# Editing a nanobody against formate dehydrogenase

The starting design was a 115-residue nanobody, modelled against helices and a connecting loop of a gammaproteobacterial formate dehydrogenase sequence, possibly one domain of the protein.

Target: MSDDRLKYVVDMANQIALNLLHGKEQQQCVTEISHHINRFWAPSMRAQLAEAANNDNYQLEGMVILALREIKITAEN

Starting binder: QLQLVESGGGLVQAGGSMRLSCAASRNIVYYNMGWHRQAPGKQRELVAKIALLGTSYADSVKGRFTISRDNTKNTVYLQMNSLKVEDTAVYYCAAVDMVTGERYWGQGTQVTVSS

The two are predicted to dock like this:
Amino acid sequence: MSDDRLKYVVDMANQIALNLLHGKEQQQCVTEISHHINRFWAPSMRAQLAEAANNDNYQLEGMVILALREIKITAEN
Amino acid sequence: QLQLVESGGGLVQAGGSMRLSCAASRNIVYYNMGWHRQAPGKQRELVAKIALLGTSYADSVKGRFTISRDNTKNTVYLQMNSLKVEDTAVYYCAAVDMVTGERYWGQGTQVTVSS
């Protein structure tokens, strides 16, 4: 089994996307995901999500993939 | 199903440059793209990867090779500079679907570096 270090942030991001699917336009969902993560996640968690996106062993919801372009990945800490 | 078609390979003198292209049949935004190579008698190895948020390179090609993508043309490129005889290999384009994990390969293009 792969290292669980990144699984936590992947599961959290995917769950956010899944909870937003009902009745919303795609770009609205993308923006809500990115806004939530930029505002409430620690920089290290955002960096871990970006690391997971670059790792072929993790799968992300399509909305999370689109949202990653709007997530601030500038510093770890 | 994603189809990948490589082009640009051929014969080049050591010290020379060559650019490979990989055209994809679908929007590549949802894929991590890469180039692998396989020299005679060796296992296929990752050369360069262009993911959603970054690039990475095998140590043997850092500073000499550059991977890039043009999402409007669904195409990934490998610029190879300062080529060496040991870069001789069949080069394969690869894509990994970020949603499903499915991996796709092109048919490969031969690069031969002569001294």
């Amino acid at each position: 089994m792969s290292d669980d270090r990144l699984k936590y942030v992947v599961d959290m991001a995917n769950q956010i996307a899944l909870n937003l699917l009902h009745g919303k336009e795609q770009q609205q969902c993308v923006t809500e995901i990115s806004h939530h993560i930029n505002r409430f996640w620690a920089p290290s968690m955002r960096a871990q999500l970006a690391e997971a996106a670059n790792n072929d062993n993790y799968q992300l919801e399509g909305m999370v993939i689109l949202a990653l372009r709007e997530i601030k990945i500038t510093a770890e800490n | 199903q994603l189809q990948l078609v490589e082009s640009g390979g051929g014969l080049v003198q050591a010290g020379g440059s060559m650019r490979l292209s990989c055209a994809a049949s679908r929007n590549i935004v949802y894929y991590n793209m890469g180039w692998h190579r396989q020299a005679p008698g060796k296992q296929r190895e990752l050369v360069a990867k262009i993911a959603l948020l970054g690039t990475s390179y095998a140590d043997s090609v850092k500073g000499r090779f550059t991977i890039s993508r043009d999402n409007t043309k669904n195409t990934v490129y490998l610029q190879m500079n300062s080529l060496k005889v040991e870069d001789t290999a069949v080069y394969y384009c690869a894509a990994v679907d970020m949603v499903t994990g499915e991996r796709y390969w092109g048919q490969g293009t031969q690069v031969t570096v002569s001294s």

Numbering runs sequentially along each chain, without an antibody scheme. The binder's Tyr30 (CDR1), Leu52 and Leu53 (CDR2), and Met98 (CDR3) covered a largely nonpolar helical surface that included target Ile65 and Leu68. Binder Asn32, Lys49, Val96 and Arg103 surrounded Asp56 in the target's loop. All structures and binding effects described here came from computational prediction, not laboratory measurement.

## Mutant 1

The first edits were Val29Leu, Leu53Ile and Gly101Glu. Binder Leu53 had rested against target Ala50 and Leu68, while the other two residues made only glancing contact. Together, the edits were predicted to strongly disfavor binding. No reliable binding pose emerged, so the cause could not be traced, and the starting design remained the parent sequence.

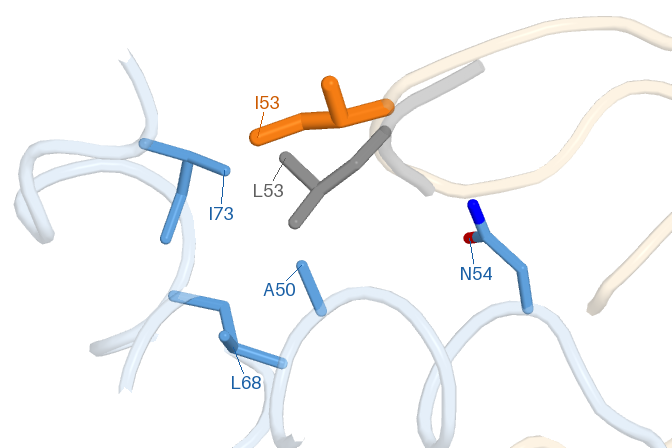
Leu53Ile is overlaid on the parent pose, with the old side chain gray, the new one orange, and target Ala50, Asn54, Leu68 and Ile73 blue. The close-ups each come from a single predicted structure, whose polar contacts are dashed; the text goes by what most predictions agree on, which may be fewer bonds.

## Mutant 2

Tyr30Phe, Val96Arg and Thr100Asn came next. Binder Tyr30 had covered target Gly62, Ile65 and Leu66, Val96 had adjoined target Asp56, and Thr100 had grazed target Gln59. The predicted call was much worse binding, without a dependable pose. Although arginine complements aspartate in charge, it may have been too long for valine's place.

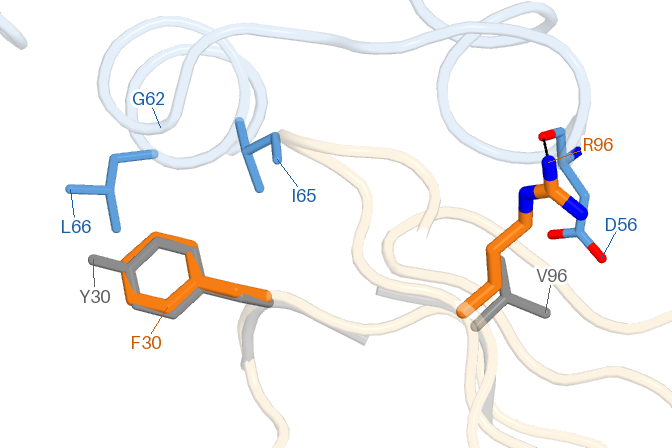
Tyr30Phe and Val96Arg appear with target Asp56, Gly62, Ile65 and Leu66.

## Mutant 3

Ala51Ser altered a contact with target Asn54, and Val99Trp enlarged a residue that had brushed target Gln59, Leu60, Gly62 and Ile65. Binding was expected to be far weaker than the parent sequence's. The binder could not be placed reliably; crowding at either position was a possible cause.

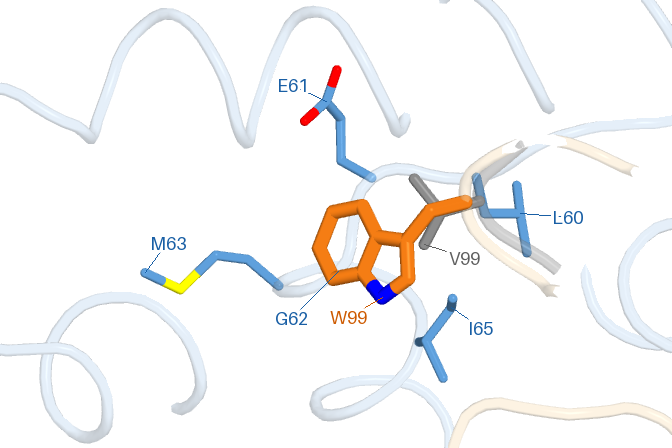
Val99Trp is overlaid on the parent pose near target Leu60, Gly62 and Ile65.

## Mutant 4

Thr100Leu changed a residue at the fringe of target Gln59, and Arg103Gly replaced a salt-bridge partner of target Asp56. The takeaway was that predicted binding deteriorated sharply. No convincing complex formed, plausibly because glycine supplies no charge and makes a loop more flexible.

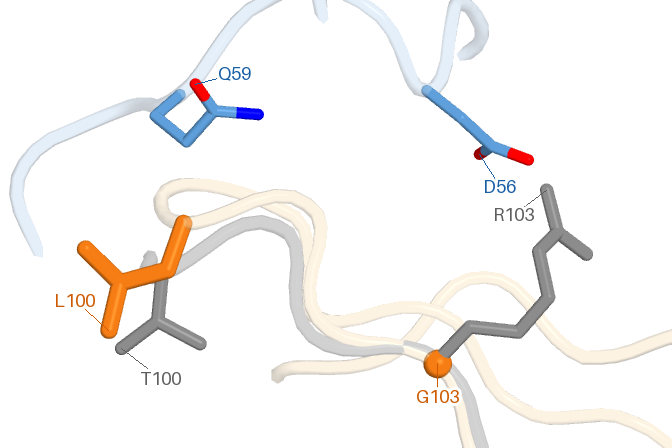
Arg103Gly and Thr100Leu are overlaid on the parent pose beside target Asp56 and Gln59.

## Mutant 5

Tyr30Val shrank the side chain covering target Gly62, Ile65 and Leu66, while Val96Trp enlarged the one against target Asp56. In the computational screen, the pair was predicted to weaken binding greatly. The pose was uncertain, but lost helix coverage and crowding at the aspartate were both reasonable explanations.

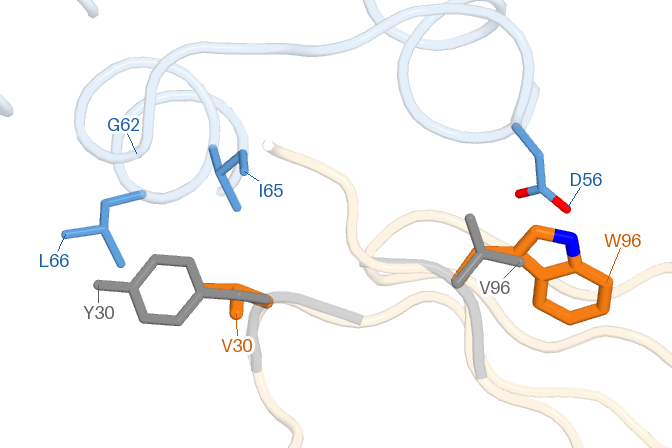
Tyr30Val and Val96Trp are overlaid on the parent pose with target Asp56, Gly62, Ile65 and Leu66.

## Mutant 6

This mutant combined Val29Glu and Asn32Tyr. Binder Val29 had skimmed target Ile65, Leu66 and Arg69, and Asn32 had hydrogen-bonded to the target's Asp56 and Ala53 backbone. By prediction, the edits left the binder holding far less tightly, in no settled orientation. A bulky tyrosine probably could not reproduce the small amide's bonds.

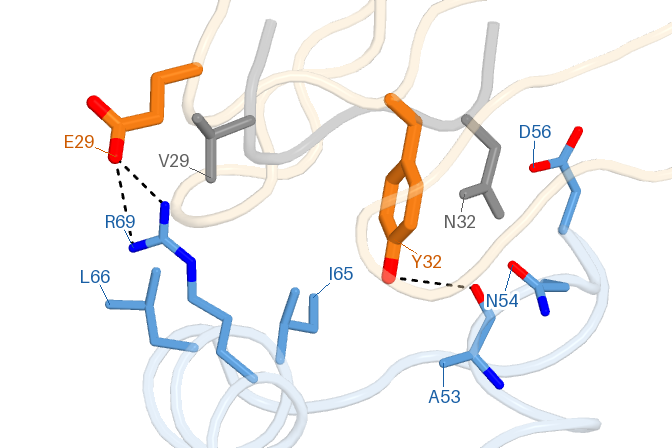
Asn32Tyr and Val29Glu appear with target Ala53, Asp56, Ile65 and Arg69.

## Mutant 7

Val29Ile added a carbon and Tyr30Phe removed a hydroxyl, both facing target Ile65 and Leu66. These edits within the binding region were predicted to disfavor binding heavily, and no trustworthy pose remained. The parent's contacts did not explain so large an effect from such conservative changes.

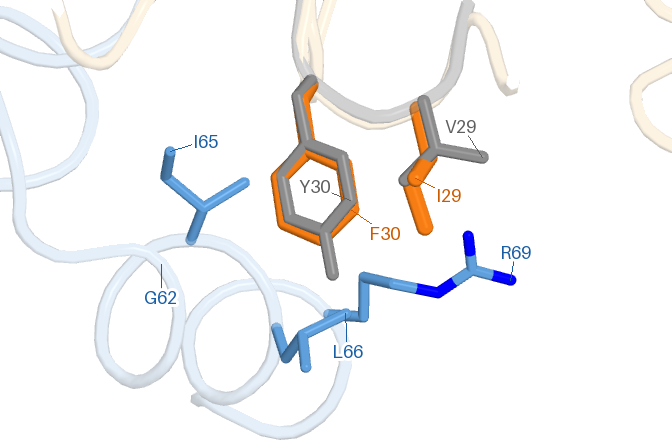
Tyr30Phe and Val29Ile appear with target Gly62, Ile65, Leu66 and Arg69.

## Mutant 8

Tyr30Met, Ala51Val and Leu53Val changed residues lying, respectively, against the target's Ile65 helix, its Asn54, and its Ala50 and Leu68. The computed call was far worse, with the complex unresolved. Valine branches close to the backbone and may have fitted CDR2 poorly, though losing the aromatic ring could also have mattered.

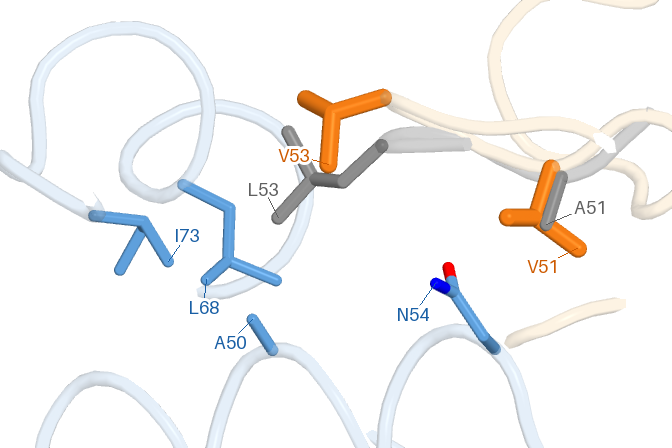
Leu53Val and Ala51Val are overlaid on the parent pose near target Ala50, Asn54 and Leu68.

## Mutant 9

The edits were Lys49Asn, Leu52Gln and Gly101Tyr. Binder Lys49 had bonded to the target's Asp56 and Asn54 backbone, Leu52 had lain against target Ile65 and Leu68, and Gly101 had just reached target Gln59. Expected binding fell far below the parent sequence's. No firm pose resulted, perhaps because a salt bridge and a nonpolar contact were given up together.

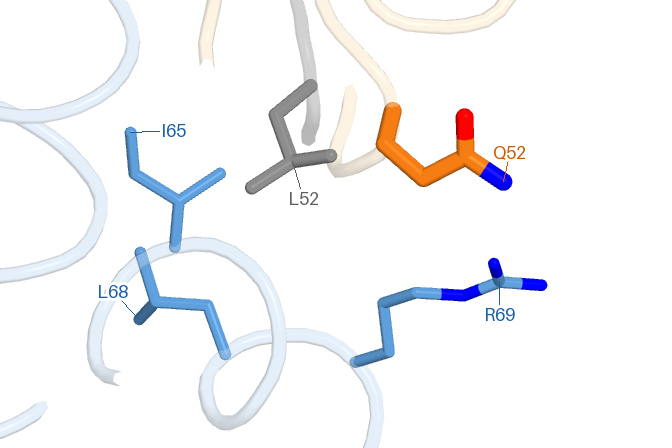
Leu52Gln appears with target Ile65, Leu68 and Arg69.

## Mutant 10

Val29Leu and Tyr30Ser altered the pair facing target Ile65 and Leu66, while Leu53Lys altered the contact with target Ala50 and Leu68. Modelled binding deteriorated severely, leaving the binder's placement unclear. A small polar serine and a charged lysine probably suited these nonpolar patches poorly.

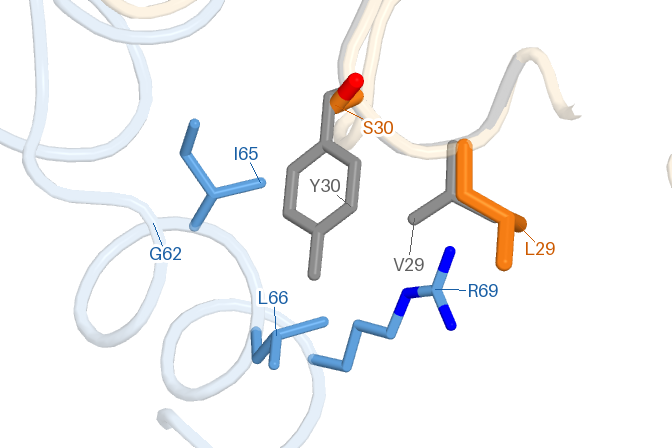
Tyr30Ser and Val29Leu are overlaid on the parent pose with target Gly62, Ile65, Leu66 and Arg69.

## Mutant 11

Leu52Met changed the residue against target Ile65 and Leu68, and Thr100Gln and Gly101Asn changed two that had grazed target Gln59. The screen predicted much weaker binding and gave no reliable pose. Methionine preserves nonpolar character and the other sites were peripheral, so the contacts offered no clear explanation.

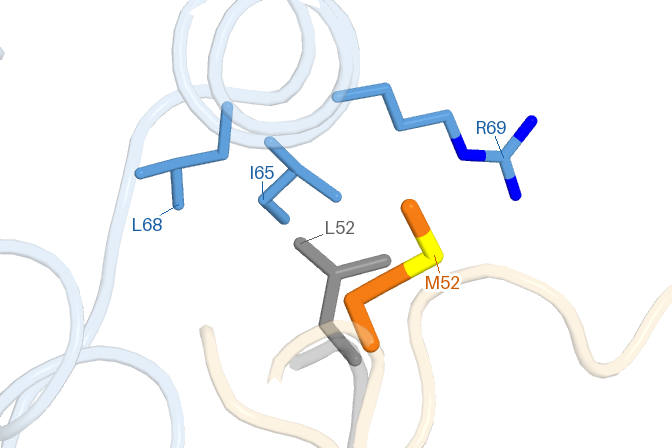
Leu52Met is overlaid on the parent pose beside target Ile65, Leu68 and Arg69.

## Mutant 12

Lys49Gln removed a charge paired with target Asp56, while Val96Arg introduced one at another position touching that aspartate. The mutant was predicted to bind far less tightly, and its orientation was uncertain. Positive charge apparently could not simply be moved between these sites. The starting design was still the parent sequence.

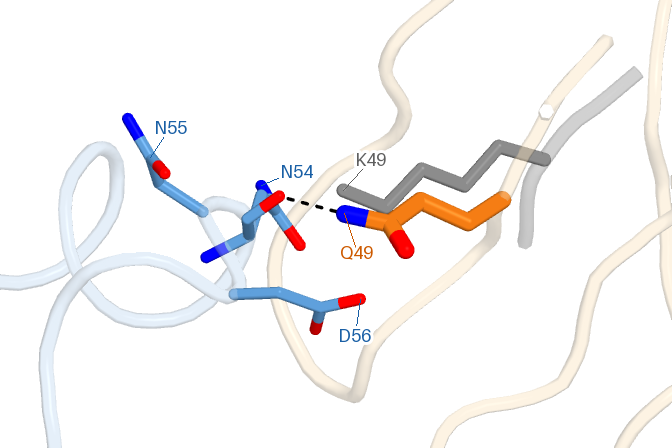
Lys49Gln appears with target Asn54, Asn55 and Asp56.

## Mutant 13

The edits were Leu52Tyr, Val99Gln and Thr100Asn. Binder Leu52 had lain against target Ile65 and Leu68, while the other two had lightly touched the target around Gln59. Binding was expected to be stronger than the parent sequence's, and all three edits were carried forward.

Binder Tyr52 packed against target Leu68, hydrogen-bonded to that residue's backbone, and used its own backbone to bond to target Asn54. Binder Gln99 hydrogen-bonded to the target's Gly62 backbone and contacted both Gly62 and Ile65. Binder Leu53 gained contact with target Asn54, while Asn100 stayed peripheral. The added hydrogen bonds may have helped, but no edit was tested alone.

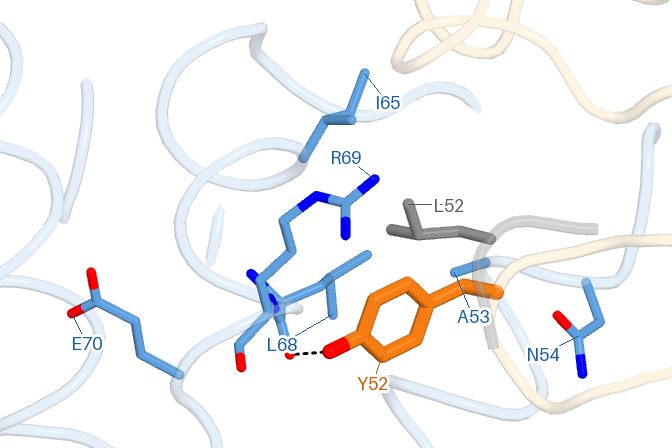
Leu52Tyr appears with target Asn54, Ile65, Leu68 and Arg69.

## Mutant 14

Ala51Ser added a hydroxyl beside target Asn54, and Tyr52Leu reverted the residue bonded to target Asn54 and Leu68. The pair was predicted to strongly disfavor binding and yielded no dependable complex. Leucine had been compatible with the starting pose, and Ala51Ser also occurred in mutant 3, so suspicion fell on the serine, without proof.

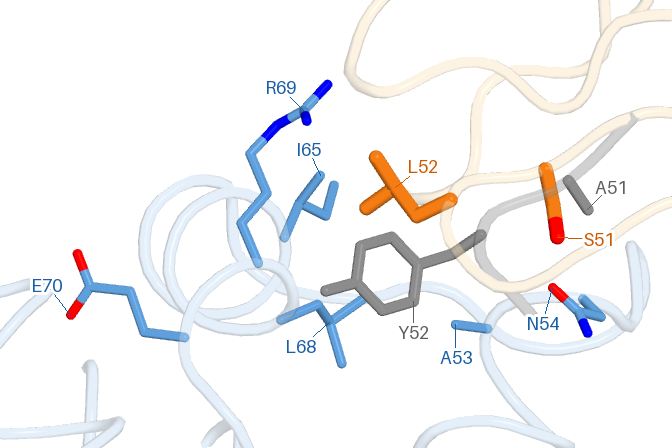
Tyr52Leu and Ala51Ser are overlaid on the parent pose near target Asn54, Ile65 and Leu68.

## Mutant 15

Val96Leu lengthened the side chain against target Asp56, and Gln99Val reverted the residue bonded to target Gly62. The predicted call was much worse, so neither edit was kept.

Binder Leu96 still met target Asp56, but Val99 only brushed the surface. Binder Asn32 lost its hydrogen bond to Asp56, and Tyr52 exchanged its bonds to target Asn54 and Leu68 for one to Arg69. The CDR3 edits thus seemed to disturb the seating of the other two loops.

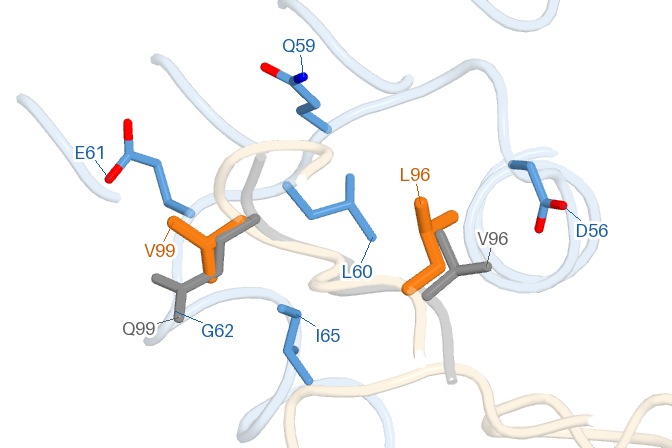
Gln99Val and Val96Leu appear with target Asp56, Gln59, Gly62 and Ile65.

## Mutant 16

Tyr52Ile replaced the residue bonded to target Asn54 and Leu68. Met98Lys replaced one that had rested on target Ala53 and Ile65 and shared a backbone hydrogen bond with target Leu60. Predicted binding improved greatly, and this mutant became the parent sequence.

Binder Lys98 kept methionine's contacts and added hydrogen bonds to the backbones of target Ala52, Ala53, Asn55 and Tyr58. Where a helix ends, exposed carbonyl oxygens can accept bonds from lysine's ammonium group, which probably suited this site. Binder Ile52 lay against target Ala53, Ile65 and Leu68. Binder Leu53 shifted its packing from target Asn54 to Leu68, and Gln99 no longer packed against target Ile65. The two edits' contributions could not be separated.

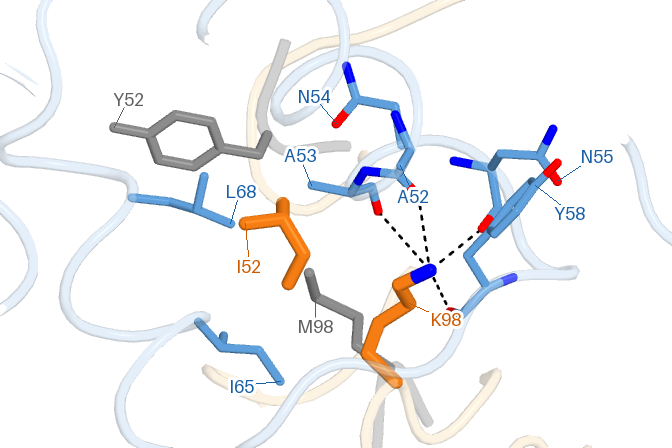
Met98Lys and Tyr52Ile appear with target Ala52, Ala53, Asn55, Tyr58, Ile65 and Leu68.

## Mutant 17

Ala51Asn enlarged the residue against target Asn54, and Lys98Ile replaced the side chain bonded to the target's backbone at the helix end. The screen predicted far weaker binding with no credible pose, and the parent sequence was retained. Isoleucine's side chain cannot donate hydrogen bonds, a likely cost, although crowding at binder position 51 was also possible.

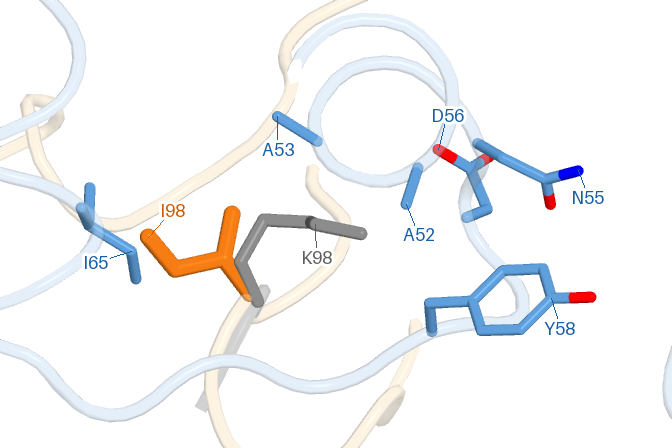
Lys98Ile is overlaid on the parent pose with target Ala52, Ala53, Asn55 and Tyr58.

## The best design and what the target favored

Mutant 16 was the best design overall, with a confidently modelled interface and far better predicted binding than the start. Its net edits were Leu52Ile, Met98Lys, Val99Gln and Thr100Asn.

Final binder: QLQLVESGGGLVQAGGSMRLSCAASRNIVYYNMGWHRQAPGKQRELVAKIAILGTSYADSVKGRFTISRDNTKNTVYLQMNSLKVEDTAVYYCAAVDKQNGERYWGQGTQVTVSS

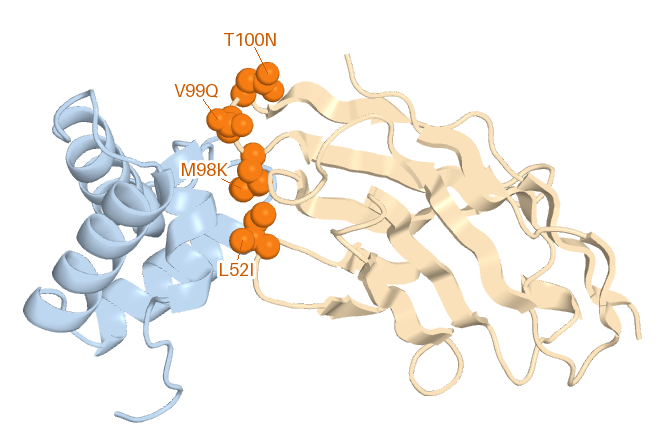
The final complex shows the target in pale blue, the binder in pale orange, and side chains that differ from the start as orange spheres.

The predictions favored three features. The first was nonpolar coverage of the target's helices, with binder Tyr30 over Gly62, Ile65 and Leu66, and binder Ile52 and Leu53 around target Leu68. The second was a polar network around target Asp56, with positive charges at binder positions 49 and 103, an amide at 32 and a compact valine at 96. The third was hydrogen bonding to the target's backbone, from binder Lys98 at the helix end and Gln99 at target Gly62.

The predictions disfavored mutants that enlarged binder Ala51 or Val96, replaced Tyr30 or Leu53, or removed a polar partner of target Asp56. Because every mutant carried several edits, these cautions apply most firmly to the combinations tried.